A binder for this site on the ATP synthase epsilon chain of Pseudomonadota had to cover two surfaces, a set of strands and a neighbouring helix, both mixing nonpolar side chains with charged ones. The chemical problem was to bury the nonpolar patches without stranding the polar groups between them. Everything said here about structures and binding comes from computed predictions, not measurements.

Target sequence: MTMAADMRVHLRLPASVLFEGPAIALTATAADGAFGLLPNHVDFVTELVPSVLVLTEAGGRERFFGVDAGLLVKKGRRVEIAVHRGVESADLDRLRDTVNRSFAEIEDEERAARAALSRLEADMVRRFASLRRPHP

Starting binder sequence: MYEAIYRFIRETIYQLVNYLPPLGIAVSDEDIDELVEDLEDVVEILKSFGFSEEVVEDVVYSKIVRFVVRKARSQ

The two are predicted to dock like this:
């Protein structure tokens, strides 16, 4: 039995897999900023924001992915990443354009949808509070 | 057209929630059913405002991710 000193990374979309294999380093971006993962990094779970993800394979080769919002889970040496949209490219300028243009455009519409939902939720809370108000 | 998004909800919940049991975090069937119902309501509301299916999928996906992260951090 051979034990690798690597992380096992699985990067998936809803219907496909973009990457599966060993890696020695990963850089990703959460809402509070960019972060790096190494095999011995503590376990954690976070959401990801639209960004460029950089993966260093066991041989030192770098792979670059443009990803939309998603989930990253690290448990031991396993790293599971699920994103709504993603694409691999060797061209970082094209990836940054894809993230900034395609994913960010949808993010603006998504922000408007969230605002609409928040207004409806606030309105519902006010109505429930009004219905529960005691009468003298 | 929106038939696909209801299947997307269930499949995505299954995919993302299944990251939790290996971490020792349990999510009840009741919690999952409530999440499905809430997301179906979100879909209907967003459709009534005229948002595209693509935007609705993004909102749904993000809410499922936040549900999973919230469960992972509350344990």

The starting binder had three helices and 75 residues. Helix 1 lay against the target's strands, helix 2 met the target's helix around L117, and helix 3 spanned both surfaces. Mutations always refer to the binder, and each mutant was compared with the parent sequence, meaning the best design up to that point.

F51K/A72R was predicted to be severely damaging. In the parent sequence, F51 rested on target A112 and A113, and A72 on target V45. The mutant could not be placed reliably on the target. Long, charged side chains probably suited these nonpolar spots poorly, though either mutation could have been responsible.

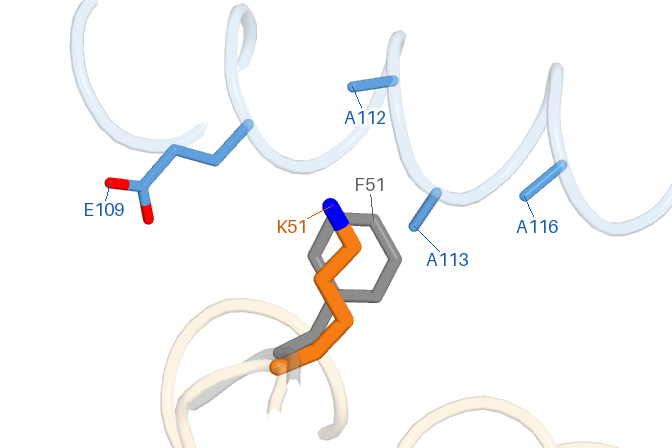
F51K, laid onto the earlier design's pose near target E109, A112, A113 and A116, with the old side chain gray, the new one orange and target residues blue. These views use one predicted model apiece and draw its polar contacts as dashes; the description keeps to bonds found in a majority of the models.

L23T/E57K was a far poorer predicted binder. L23 had covered target V73 and K75, whereas the shorter, polar threonine only grazed K75. E57 had hydrogen-bonded to target H84, which lysine hardly reached. Both a nonpolar and a polar contact were lost, so the cost could not be assigned to one.

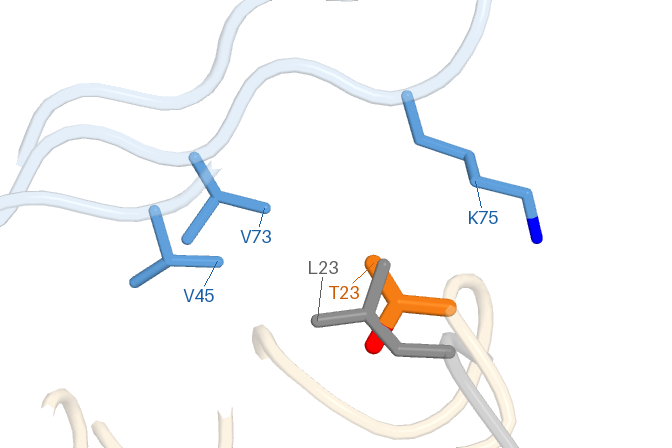
L23T beside target V45, V73 and K75.

L23V/L46P was predicted to bind much worse. The parent's L23 touched target V73 and K75, and its L46 touched target A113 and L117, but no trustworthy pose emerged for the mutant. Valine shortens the side chain, and proline, lacking a backbone NH, may have disrupted helix 2.

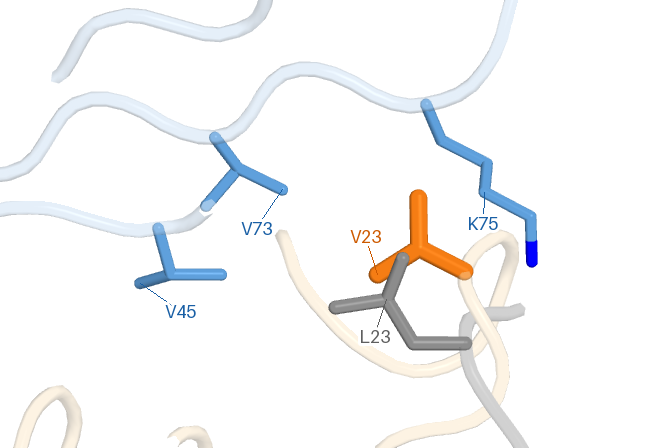
L23V with target V45, V73 and K75.

F8N/V68Y scored below the parent sequence. The ring of F8 had lain against target P14 and H84, while asparagine found no lasting partner. Tyrosine, despite its size, made less contact with target L71 than V68 had. Binder Y19 also left L71 and V73, suggesting a looser fit along the strands.

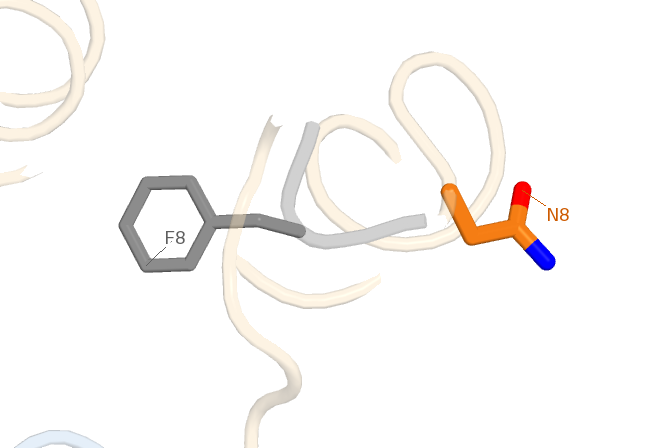
F8N, with the old binder laid onto the new pose and no target residue close enough to be drawn.

V55L/A72V was predicted to be deleterious. L55 kept the contact with target E109 and added I106, and V72 stayed on target V45. Binder D58, however, no longer nestled against target H84. The contacts did not clearly explain the result, although extra bulk may have disturbed the seating of helix 3.

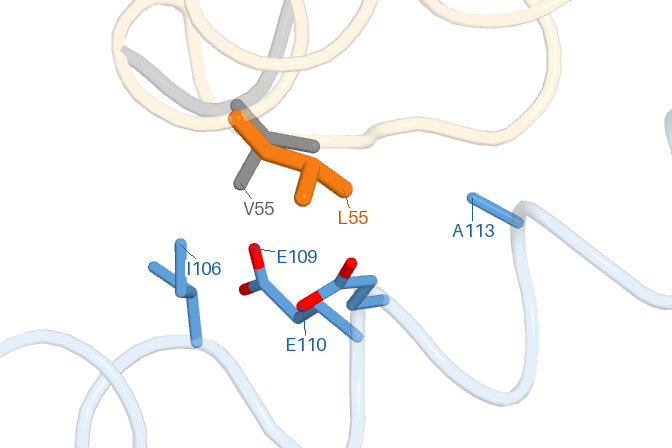
V55L among target I106, E109, E110 and A113.

S52E was predicted to be strongly deleterious. The binder's loop serine had only brushed target E109, and glutamate made no stable contact. The pose shifted, and distant contacts of binder F8 and Q15 with target P14 disappeared. Repulsion between the new carboxylate and E109 was a plausible cause.

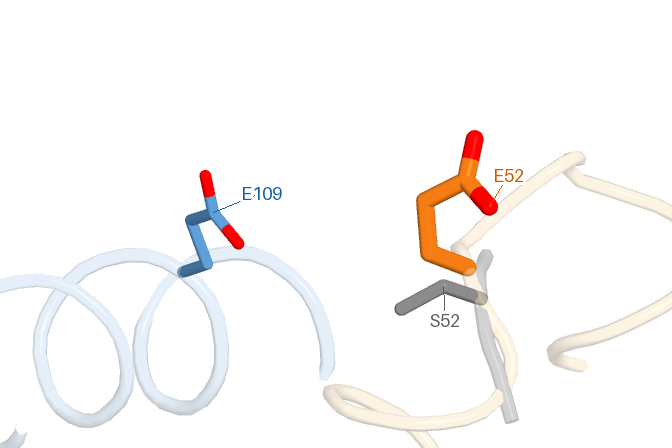
S52E near target E109.

S62A was a poorer predicted binder. Serine had hydrogen-bonded to target E110 and R114, while alanine, lacking the hydroxyl, held neither. Binder Y61 also lost its bond to the backbone of target V83. This single mutation suggested that the small polar group helped position helix 3.

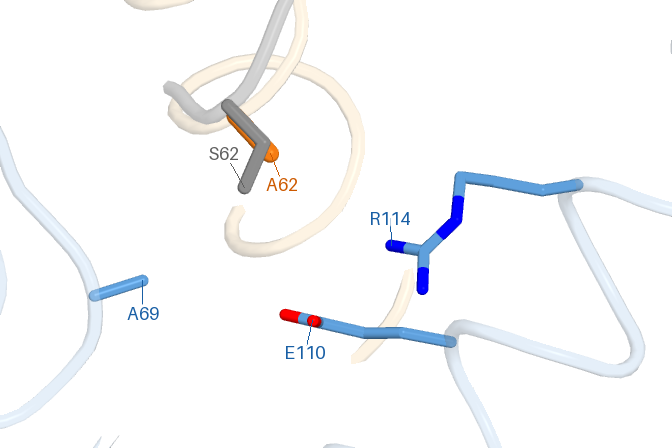
S62A with target A69, E110 and R114.

L16W/Y61W was predicted to be advantageous and became the parent sequence. Y61 had touched target V83 and H84 and hydrogen-bonded to the backbone of A82 and V83. W61 spread across target P14, G70, A82, V83 and H84, and bonded to the backbone of A69 instead. An indole offers a broad face and an NH donor, which seemed to suit this patch. W16 added target A82 to leucine's contact with L71, so either tryptophan could have contributed.

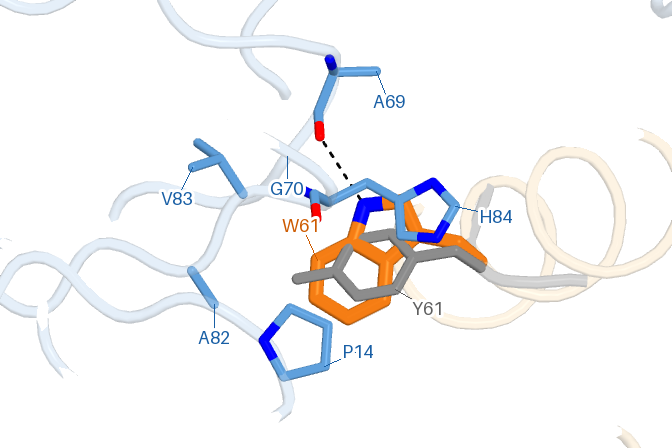
Y61W amid target P14, A69, G70, A82, V83 and H84.

Y19R/F51V scored above that design, and both mutations were carried forward. Y19 had leaned on target E80, whereas arginine lay against target H10, despite the like charge of target R12 nearby. V51 gave up phenylalanine's contact with target A112 but kept E109 and A113. Its neighbour S52 now hydrogen-bonded to E109 through both side chain and backbone. The smaller residue may have let the loop settle closer, but neither mutation was tested alone.

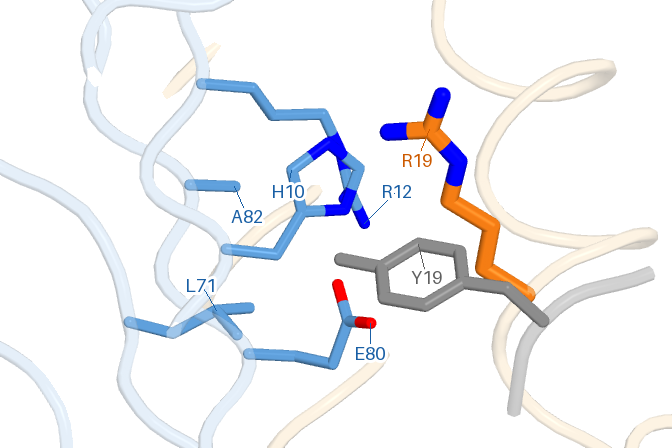
Y19R with target H10, R12, L71, E80 and A82.

I45M/V55H was predicted to bind far worse. Methionine extended isoleucine's contact with target L120 to L117, E121 and M124. H55 kept target E109 but lost valine's contact with E110, and the bonds from binder S52 to E109 vanished. A bulkier residue at 55 may have displaced the loop; in any case, wider contact at 45 did not ensure a better design.

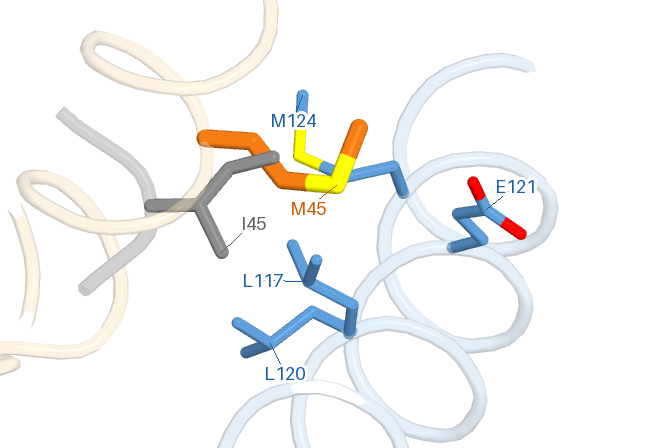
I45M against target L117, L120, E121 and M124.

I45L/R73N was predicted to be tolerated, scoring about level with the parent sequence, which was retained. Leucine touched target L120 just as its isomer had. Asparagine lost the hydrogen bond from R73 to the backbone of target V45, suggesting that this bond near the binder's end mattered little.

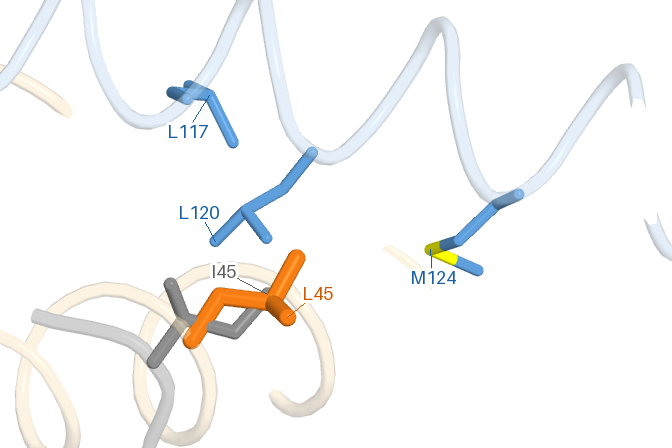
I45L beside target L117, L120 and M124.

W16L/L23A scored below the parent sequence. W16 had covered target L71 and A82, which leucine only skimmed. L23 had reached target V73 and E80, while alanine left only faint contact with V73 and K75. Both side chains shrank, and this mutant alone could not show which loss mattered.

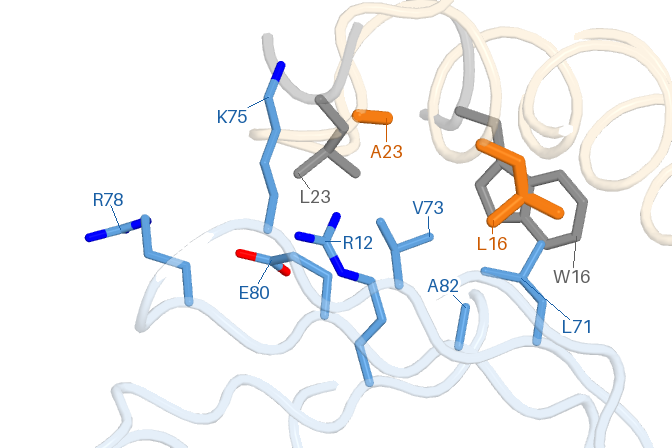
L23A and W16L with target R12, L71, V73, K75, E80 and A82.

R66Q was predicted to be neutral and was not kept. Arginine and glutamine both made only marginal contact with target E47, so the positive charge apparently contributed little. A new salt bridge from binder E54 to target R85 brought no evident gain.

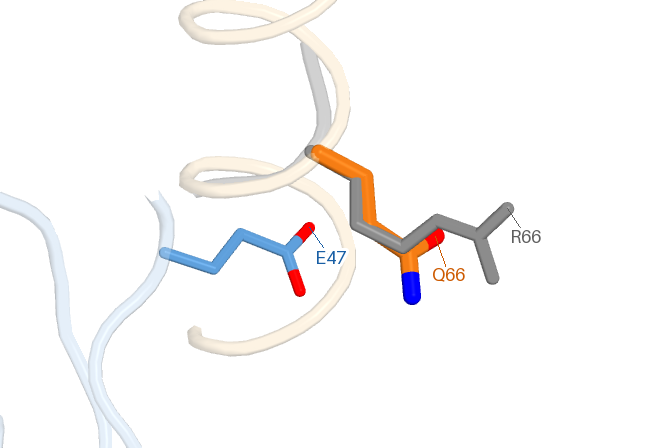
R66Q near target E47.

E57P was predicted to be highly damaging. Glutamate had lain against target H84 and hydrogen-bonded to it, but proline scarcely touched it. Binder S52 also lost its bonds to target E109. Beyond removing the carboxylate, proline may have distorted helix 3.

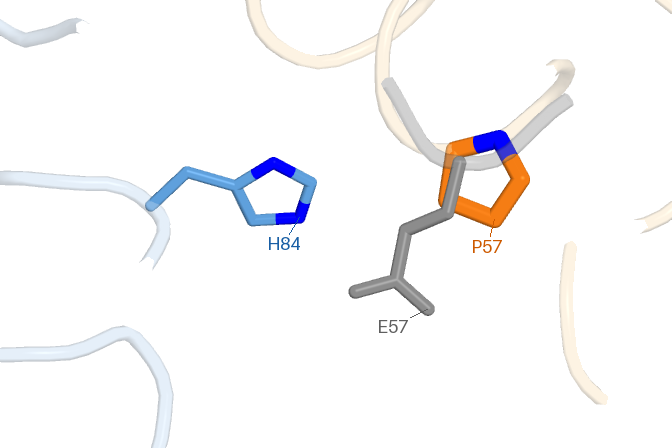
E57P beside target H84.

I25T/A72H was a much poorer predicted binder. Threonine lost the contact that I25 had made with target V73, while histidine, like alanine, touched target V45. Helix 1 contacts rearranged, with L20 meeting the target's strands and Q15 losing its bond to the backbone of target P14. Added polarity at either nonpolar spot could have been the cause.

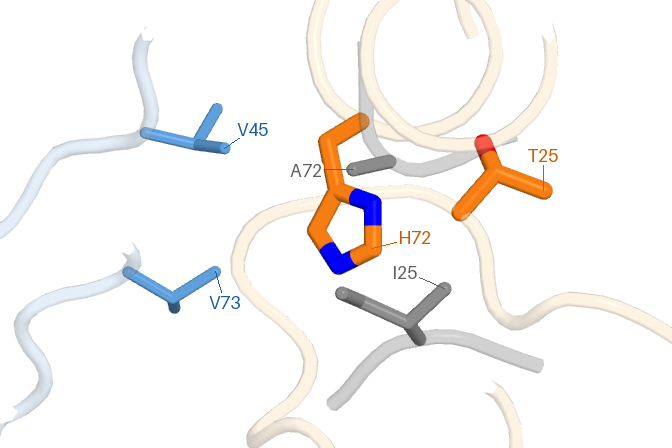
A72H and I25T with target V45 and V73.

E57T scored far below the parent sequence. Threonine made only slight contact with target H84 and lost glutamate's hydrogen bond, with no other contact changes noted. Lysine and proline had also failed to hold H84, so the reach and charge of glutamate probably mattered here.

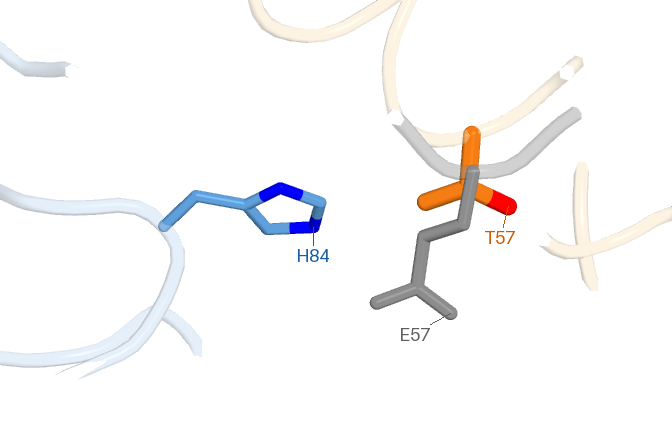
E57T next to target H84.

W16L was predicted to be beneficial and became the parent sequence. Tryptophan's contacts with target L71 and A82 gave way to light touches on R12 and A82. Meanwhile binder Q15 moved from target P14 to R12, R19 met target E80, and V69 met target V45. The smaller side chain may have let its neighbours fit better. This result pointed to L23A as the liability in W16L/L23A, and hinted that Y61W had driven the gain of L16W/Y61W.

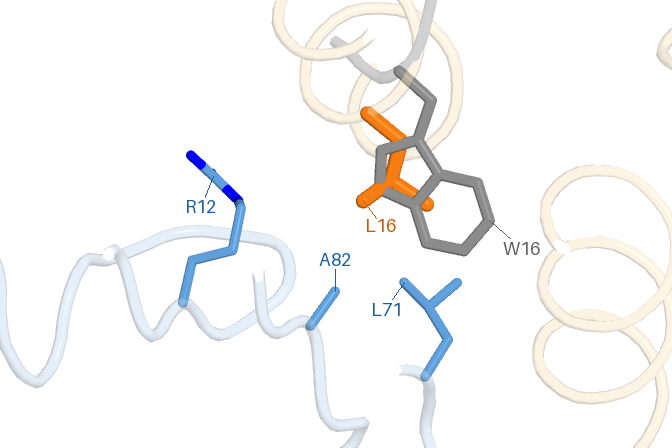
W16L with target R12, L71 and A82.

W61F/K63F was predicted to bind far worse. F61 kept target V83 and H84 but lost P14, G70 and A82, along with the indole's bond to the backbone of A69. F63 found no stable partner in place of lysine's salt bridge with target E121. Hydrogen bonds from binder Q15 and R19 to target R12 and H10 also disappeared. Either mutation could have accounted for the decline.

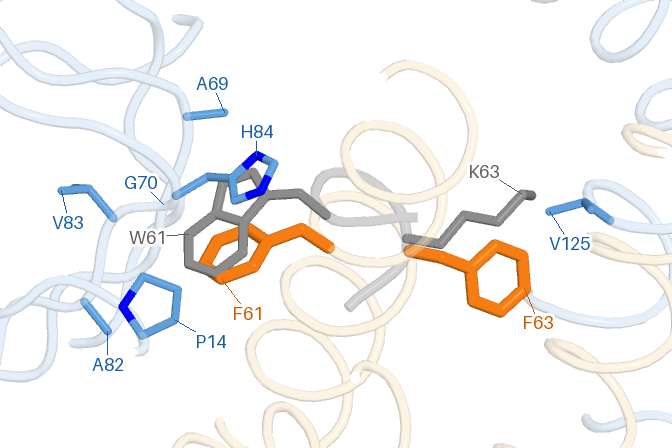
W61F and K63F with target P14, A69, G70, A82, V83, H84 and V125.

The best design overall carried Y19R, F51V and Y61W, with position 16 back at leucine. It was a far better predicted binder than the start, and its interface was modelled with confidence.

Final binder sequence: MYEAIYRFIRETIYQLVNRLPPLGIAVSDEDIDELVEDLEDVVEILKSFGVSEEVVEDVVWSKIVRFVVRKARSQ

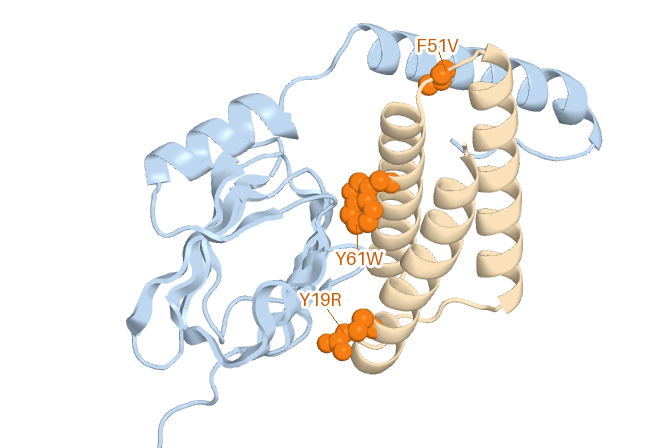
The whole final complex, with the target pale blue, the binder pale orange and side chains that differ from the start as orange spheres.

For this target, the predictions favored a broad aromatic residue with a hydrogen-bond donor at binder position 61, tryptophan spanning target P14, G70 and A82 to H84. Nonpolar support came from binder F8 near target P14, L23 on target V73, and V42, I45 and L46 around target L117. The clearest evidence concerned polar positions: glutamate at 57 for target H84, serine at 62 for target R114, and serine at 52 for target E109. Binder R19, bridging target H10 and E80, and K63, pairing with target E121, belonged to the favored set but were never isolated.

The predictions also favored modest size, with leucine over tryptophan at 16 and, judging from paired mutations, valine at 51 and 55 and alanine at 72. They argued against an acid at 52, shortening L23, replacing E57, and proline in the interface helices. Binder positions 66 and 73 appeared more forgiving.